The target is an FHA domain-containing protein from a Chloroflexota bacterium.

Target sequence: MVRLSECGLPLENAPAFEAPDLAPPKLAVNDRTLQIPLQVELVIGRADPAREWMPDIDLLPFGGTSAAGVSRRHARLVWYGHWQIEDLDSANGTLLDRQRIEPHKPHDLKPGAIIQIGKLYLVYYG

Starting antibody Fv, each chain numbered sequentially: VH: QVQLVESGGGLIQPGGSLRLSCAASGFTFSNAHMSWVRQAPGKGLEWVSVIWLEGSTLYADSVKGRFTISRDNSKNTLYLQMNSLRAEDTAVYYCARFSLQYLALDYWGQGTLVTVSS VL: QSALTQPPSASGSPGQSVTISCTGTSSDLGAYGGVSWYQQHPGKAPKLMIYEVSKRPSGVPDRFSGSKSGNTASLTVSGLQAEDEADYYCSSAPNSDTGGVFGGGTKLTVL

Backbone model:
Amino acid sequence: MVRLSECGLPLENAPAFEAPDLAPPKLAVNDRTLQIPLQVELVIGRADPAREWMPDIDLLPFGGTSAAGVSRRHARLVWYGHWQIEDLDSANGTLLDRQRIEPHKPHDLKPGAIIQIGKLYLVYYG
Amino acid sequence: QVQLVESGGGLIQPGGSLRLSCAASGFTFSNAHMSWVRQAPGKGLEWVSVIWLEGSTLYADSVKGRFTISRDNSKNTLYLQMNSLRAEDTAVYYCARFSLQYLALDYWGQGTLVTVSS
Amino acid sequence: QSALTQPPSASGSPGQSVTISCTGTSSDLGAYGGVSWYQQHPGKAPKLMIYEVSKRPSGVPDRFSGSKSGNTASLTVSGLQAEDEADYYCSSAPNSDTGGVFGGGTKLTVL
Repeated sequence: MVRLSECGLPLENAPAFEAPDLAPPKLAVNDRTLQIPLQVELVIGRADPAREWMPDIDLLPFGGTSAAGVSRRHARLVWYGHWQIEDLDSANGTLLDRQRIEPHKPHDLKPGAIIQIGKLYLVYYG
Repeated sequence: QVQLVESGGGLIQPGGSLRLSCAASGFTFSNAHMSWVRQAPGKGLEWVSVIWLEGSTLYADSVKGRFTISRDNSKNTLYLQMNSLRAEDTAVYYCARFSLQYLALDYWGQGTLVTVSS
Repeated sequence: QSALTQPPSASGSPGQSVTISCTGTSSDLGAYGGVSWYQQHPGKAPKLMIYEVSKRPSGVPDRFSGSKSGNTASLTVSGLQAEDEADYYCSSAPNSDTGGVFGGGTKLTVL
């Protein structure tokens, strides 16, 4: 059984479930492959050690600072039999395939999708 | 120092097949995203395909289903298999490195000419 | 059949400035920060001049500058020199929804 993230989002409407086909999403930021935990919900953002905050996918090592326009809780990936991305009302928004996505609205990820988070670009492989 | 050298161009009849190669040196090929771009004589540039470092691919609609991009990291070589060639595929084909950090093609080969004519 | 529209030609005298426009849809250019510009001399491969709308790779003179407003990106070449005579292309990178696009190109003539 894979739990939803403990990154500060409410879990009241997100039941625990089994996800037998779950595989980590394959992502690169810039020209580097991310290490991604096996979870049904993955928060993307920047770490903030002073607040004891760590997202599931930390962009800080890749230059994803506040100055680069990356929020602590910027976006999330959620597994619903396939991966979706959702902007978490980030300060600078999230672009998917060149278009700003509406906050809190899930969008499907297709292989080759380019995600812009601040000044960083990610590609979703599958 | 980065070098990209295309080969395999030539004259082919419509309906034929051709495989282009691009030999890469001066960088770690297995860590690079790569692309093919073409330019018909006297015309502009057209993205043909991209292959990401993990092997996922994208194609222009004009070539989807007919062209296949691939890579052999052990040989530092990028390939473009072109099937069911048409006259409109006549172009110089450039191999280029795609930088995700720049979201741009930062190094280009000199190109190889493909002519599709009866 | 380009989704990015450039004027087919532009010209200026040595020492002057010329601006080349690149207009797309919101899906091609909107809030997108990945616009790039390429210079191509006759018989040569393209060369990256501008990335991320306005940044220059190492070795590109600072008289080349880029900007974007809404759905229009611009390349400005100031202090024109004879070697700036070339074709210039804007581009947006491939994505999962659409293939990558180039503008139709602009032939810059230095008078």

Every structure and outcome here is a computer prediction, not a lab measurement.

## Candidate 1

Is a colleague right to suspect that heavy-chain F98W/L103V with light-chain A31L/S92K weakens binding? Yes, predicted binding is far poorer.

No reliable pose emerges. Originally, heavy-chain L103 rests against target I114 and Y121, and light-chain S92 hydrogen-bonds to target R98. Valine may fall short of that hydrophobic patch, and lysine may repel the arginine.

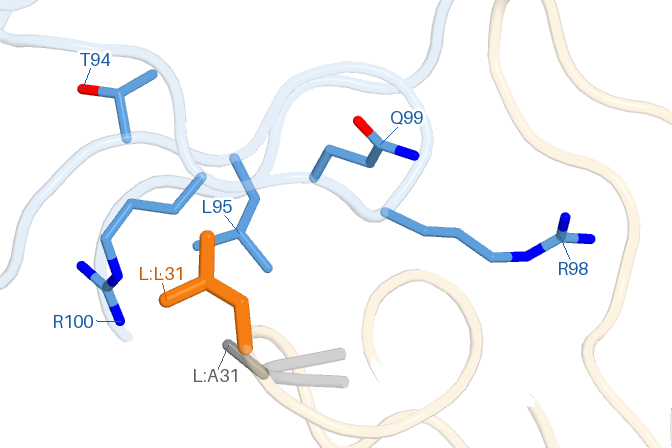
Light-chain A31L overlaid on the parent's pose near target L95 and R98, with the old side chain gray, the new orange and the target blue. In every panel, a dashed line is a polar contact in that particular model; the text follows the consensus of the predictions, so the two can differ.

## Candidate 2

Does heavy-chain L103F with light-chain D28T/Y32Q/N95D make the binder stickier? No, it is predicted to be much less sticky.

Again the pose is uncertain. Light-chain D28T removes a salt bridge with target R98, while N95D puts an acid beside target D97. Either could hurt, as could the bulkier heavy-chain F103.

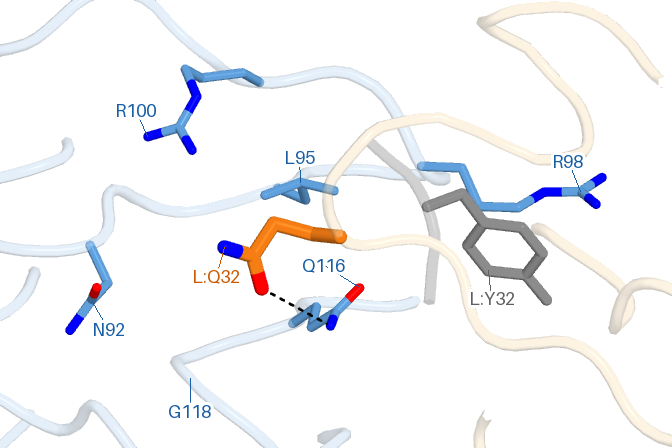
Light-chain Y32Q near target L95, R98 and Q116.

## Candidate 3

Is heavy-chain S56F with light-chain G33H/S92G/N95G tolerated without losing affinity? Yes, predicted affinity even improves, making this the parent.

Heavy-chain F56 trades serine's hydrogen bond to the target Y125 backbone for broader packing across P111, G112 and Y125. Light-chain H33 settles against target Q116. The glycines give up contacts, but light-chain D97 gains a salt bridge with target R98. The extra packing plausibly helps, though no mutation is tested alone.

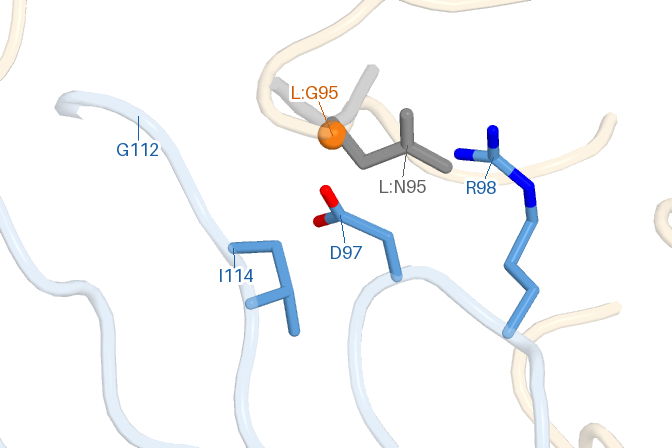
Light-chain N95G near target D97, R98, G112 and I114.

## Candidate 4

How would binding shift with heavy-chain W52I and light-chain Y32G/A93D/G95K? It would likely weaken.

The pose moves. Light-chain D93 gains a salt bridge with target R98, but G32 lacks tyrosine's packing against target L95 and R98. Heavy-chain residue 52 exchanges target I114 for Y125, and light-chain S96 loses its hydrogen bonds to target D97. The new charge pair apparently cannot compensate.

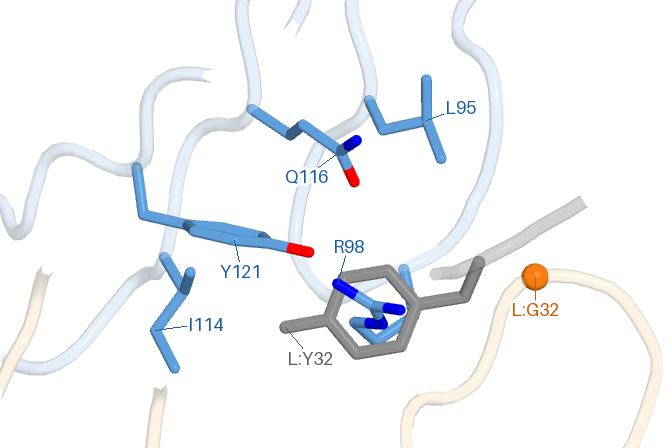
Light-chain Y32G near target L95 and R98.

## Candidate 5

Does heavy-chain N31S/W52Y/T57A with light-chain D28N give better affinity than the parent? Yes, modelled affinity rises, and all four carry forward.

Heavy-chain Y52 lies against target V123 and Y125, where tryptophan met I114 and V123. Light-chain H33 also gains a hydrogen bond to target Q116. The other three mutated positions make little or no contact, so tyrosine's fit is a plausible but unproven explanation.

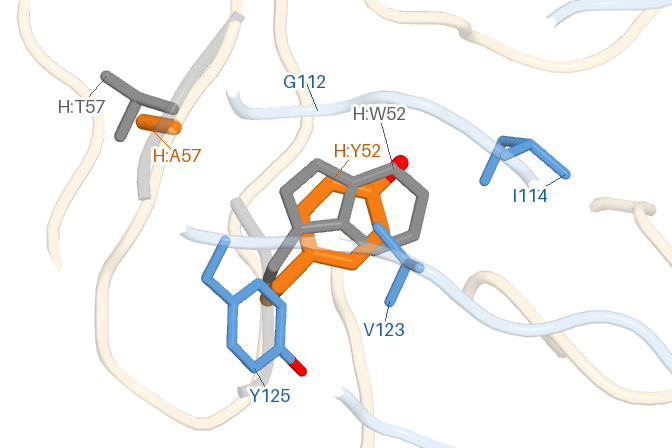
Heavy-chain W52Y/T57A with target I114, V123 and Y125.

## Candidate 6

Is light-chain Y32D/G34P predicted to be the better binder? No, it is comparable, and the parent stays.

Light-chain D32 gives up packing against target R98 for contact with L95, a salt bridge with R100 and a backbone hydrogen bond to Q116. Light-chain P34 meets target Y121, while H33 switches from target Q116 to R98. Gains and losses seem to cancel.

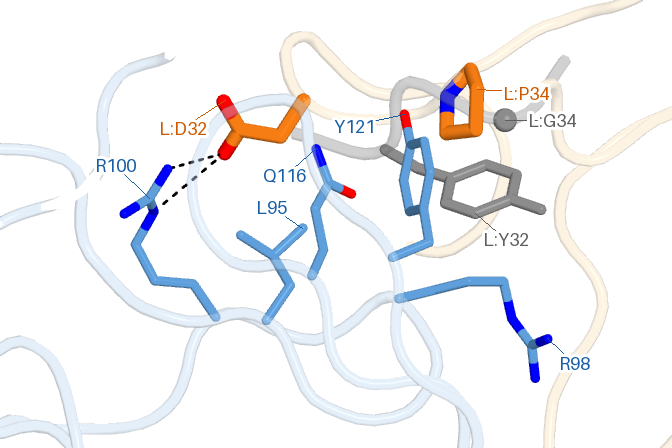
Light-chain Y32D/G34P with target L95, R98, R100, Q116 and Y121.

## Candidate 7

Would you be right to expect poorer binding from heavy-chain S31D/Y52W/L58Q with light-chain G95N? Yes, the prediction is weaker.

Heavy-chain W52 adds target I114 to its contacts, and light-chain N95 reaches target D97. However, heavy-chain L53 leaves target D31 and R32, and E54 loses a hydrogen bond to target T33. The larger ring may unsettle this loop, and heavy-chain D31 may repel target D31.

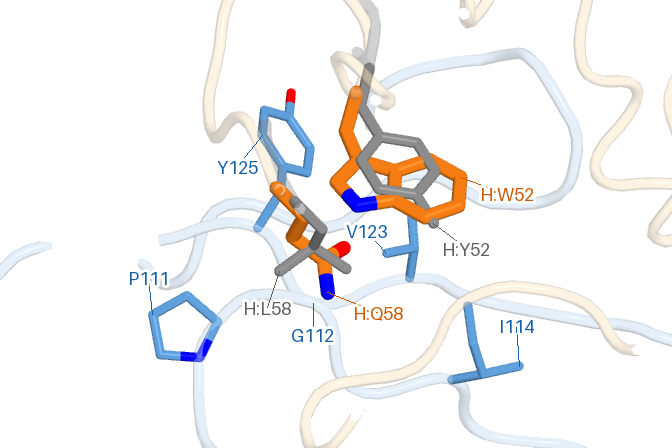
Heavy-chain Y52W/L58Q near target G112, I114, V123 and Y125.

## Candidate 8

Is the binder stickier with heavy-chain L100Y and light-chain A31F/Y32T/S96F? No, predicted binding drops sharply.

The complex has no dependable pose. In the parent, heavy-chain L100 nestles among target V29, N30, Y121, L122 and V123, where tyrosine may not fit. Light-chain S96F also removes the hydroxyl that hydrogen-bonds to target D97.

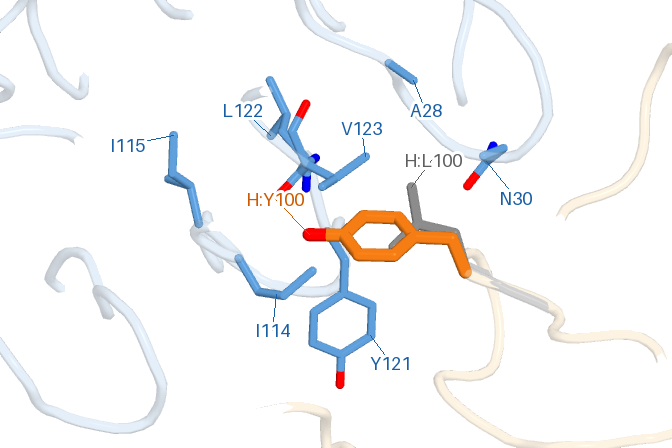
Heavy-chain L100Y overlaid on the parent's pose near target N30, Y121, L122 and V123.

## Candidate 9

Can the binder take heavy-chain L100F and light-chain G95D without losing affinity? No, much of the predicted affinity is lost.

The pose is again unresolved. Phenylalanine keeps heavy-chain position 100 hydrophobic, so shape may matter as much as greasiness. Alternatively, light-chain D95 may be repelled by target D97.

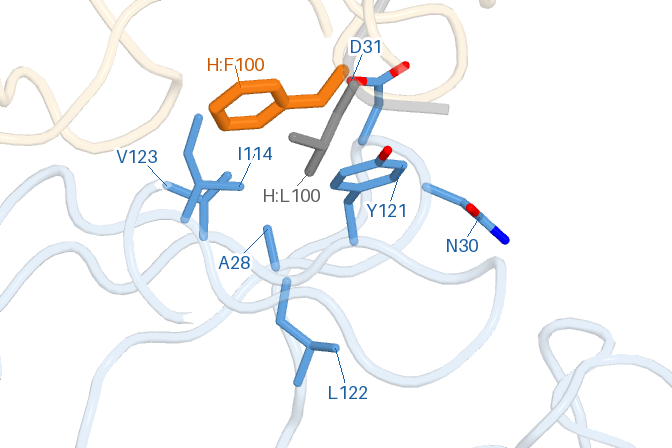
Heavy-chain L100F near target N30, Y121, L122 and V123.

## Candidate 10

What would heavy-chain S31G/L100D with light-chain N28R/T98Y do to binding? It would probably weaken greatly.

No convincing pose forms. Heavy-chain D100 would push a charge into leucine's largely hydrophobic site, and light-chain R28 would approach the like-charged target R98. The other two positions only graze the target in the parent.

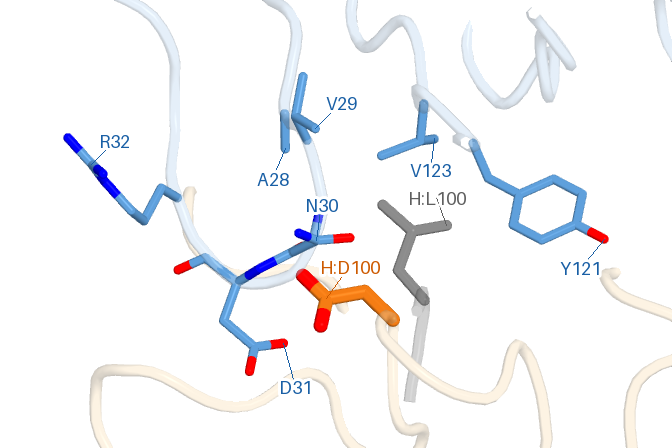
Heavy-chain L100D overlaid on the parent's pose near target V29, N30, Y121 and V123.

## Candidate 11

Does heavy-chain S31R/L53G/Q101F with light-chain P94F beat the parent's affinity? No, computed affinity is poorer.

Heavy-chain R31 forms a salt bridge with target D31 but sits near the positive R32, and G53 loses leucine's packing against both. Heavy-chain F101 keeps contact with target N30, and the light-chain F94 backbone hydrogen-bonds to target R98. Lost packing and repulsion may outweigh the gains.

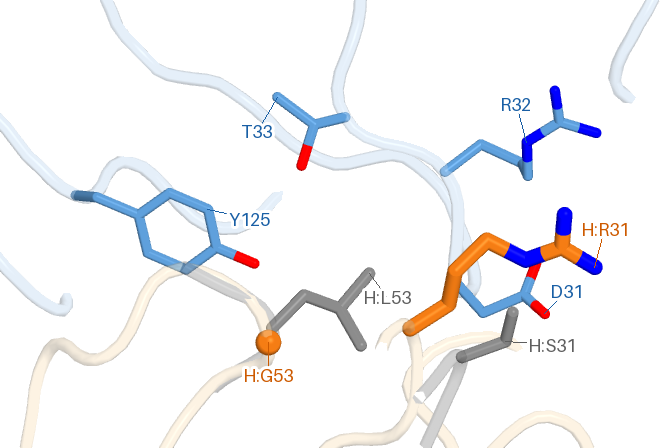
Heavy-chain S31R/L53G with target D31, R32 and Y125.

## Candidate 12

Is heavy-chain Y52I with light-chain G95Q predicted to bind better? No, far worse.

Heavy-chain I52 keeps target Y125 but loses V123, and neighboring L53 and E54 lose contacts with target D31, R32 and T33. Light-chain Q95 gains packing against target D97 and R98, and new hydrogen bonds form nearby. Those gains apparently cannot offset the loosened heavy-chain loop.

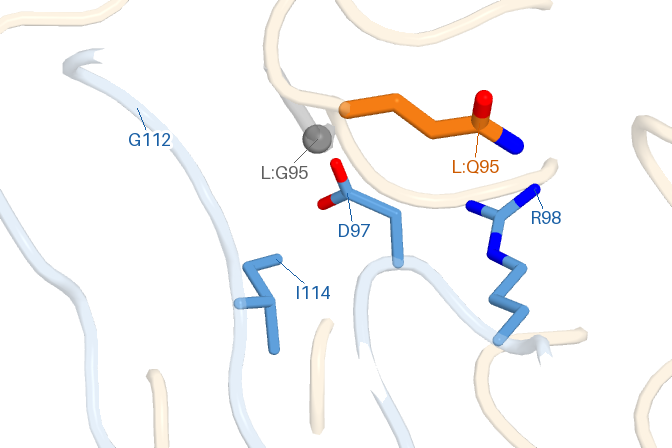
Light-chain G95Q near target D97 and R98.

## Candidate 13

Is a skeptic right that heavy-chain L58Y/L103Y with light-chain G34D/E52A binds more poorly? Yes, the model ranks it far lower.

Its pose is unreliable. In the parent, heavy-chain L103 and light-chain E52 both lean on target Y121. Enlarging one, trimming the other and adding a nearby charge at light-chain 34 could spoil that fit.

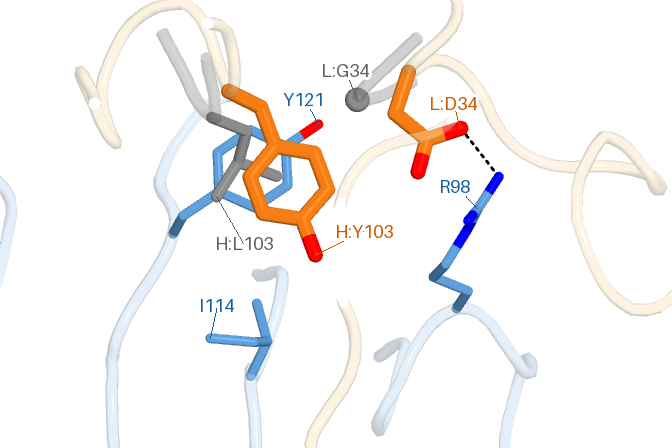
Heavy-chain L103Y and light-chain G34D near target I114 and Y121.

## Candidate 14

Does light-chain K55S/A93G make the binder stickier? Yes, it is predicted to be stickier and becomes the parent.

Light-chain residue 55 makes no lasting target contact before or after, and G93 keeps alanine's backbone hydrogen bond to target R98. Light-chain H33 and E52 actually lose contacts with target Q116 and Y121, respectively. The contacts do not explain this gain.

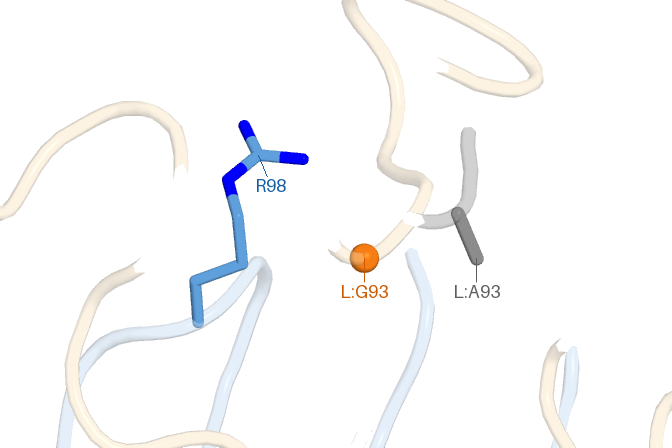
Light-chain A93G beside target R98.

## Candidate 15

Is light-chain H33G/G95S tolerated? Yes, predicted affinity is about unchanged, and the parent stays.

Light-chain residue 33 only brushes target Q116 and Y121 either way, suggesting histidine is dispensable here. Light-chain S95 meets target D97, and heavy-chain L103 regains target I114, without a net benefit.

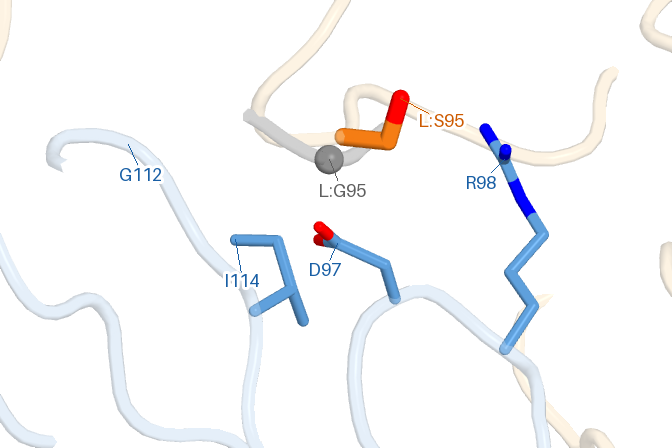
Light-chain G95S near target D97, R98, G112 and I114.

## What this target wants

Candidate 14 is the best design, predicted to bind far better than the start. It carries heavy-chain N31S/W52Y/S56F/T57A and light-chain D28N/G33H/K55S/S92G/A93G/N95G.

Final sequence: VH: QVQLVESGGGLIQPGGSLRLSCAASGFTFSSAHMSWVRQAPGKGLEWVSVIYLEGFALYADSVKGRFTISRDNSKNTLYLQMNSLRAEDTAVYYCARFSLQYLALDYWGQGTLVTVSS VL: QSALTQPPSASGSPGQSVTISCTGTSSNLGAYHGVSWYQQHPGKAPKLMIYEVSSRPSGVPDRFSGSKSGNTASLTVSGLQAEDEADYYCSGGPGSDTGGVFGGGTKLTVL

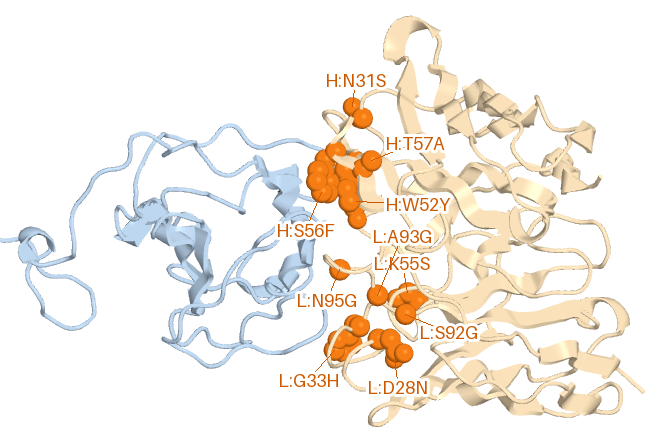
The final complex, with the target pale blue, the binder pale orange and side chains changed from the start as orange spheres.

The predictions favor hydrophobic heavy-chain packing along target Y121 to Y125: leucines at 100 and 103, tyrosine at 52 and phenylalanine at 56, with heavy-chain L53 covering target D31 and R32.

On the light chain, they favor polar contacts around target D97 and R98. Light-chain S96 hydrogen-bonds to the aspartate, while light-chain D97 and several backbone groups hold the arginine. Light-chain Y32 packs against both, though an aspartate variant scores comparably. Small residues suit light-chain 92, 93 and 95.

Since mutations always came in groups, the cautions are inferences: avoid replacing heavy-chain L100 or L103, putting isoleucine at heavy-chain 52, placing long or charged side chains at light-chain 95, or setting like charges beside target D97 and R98.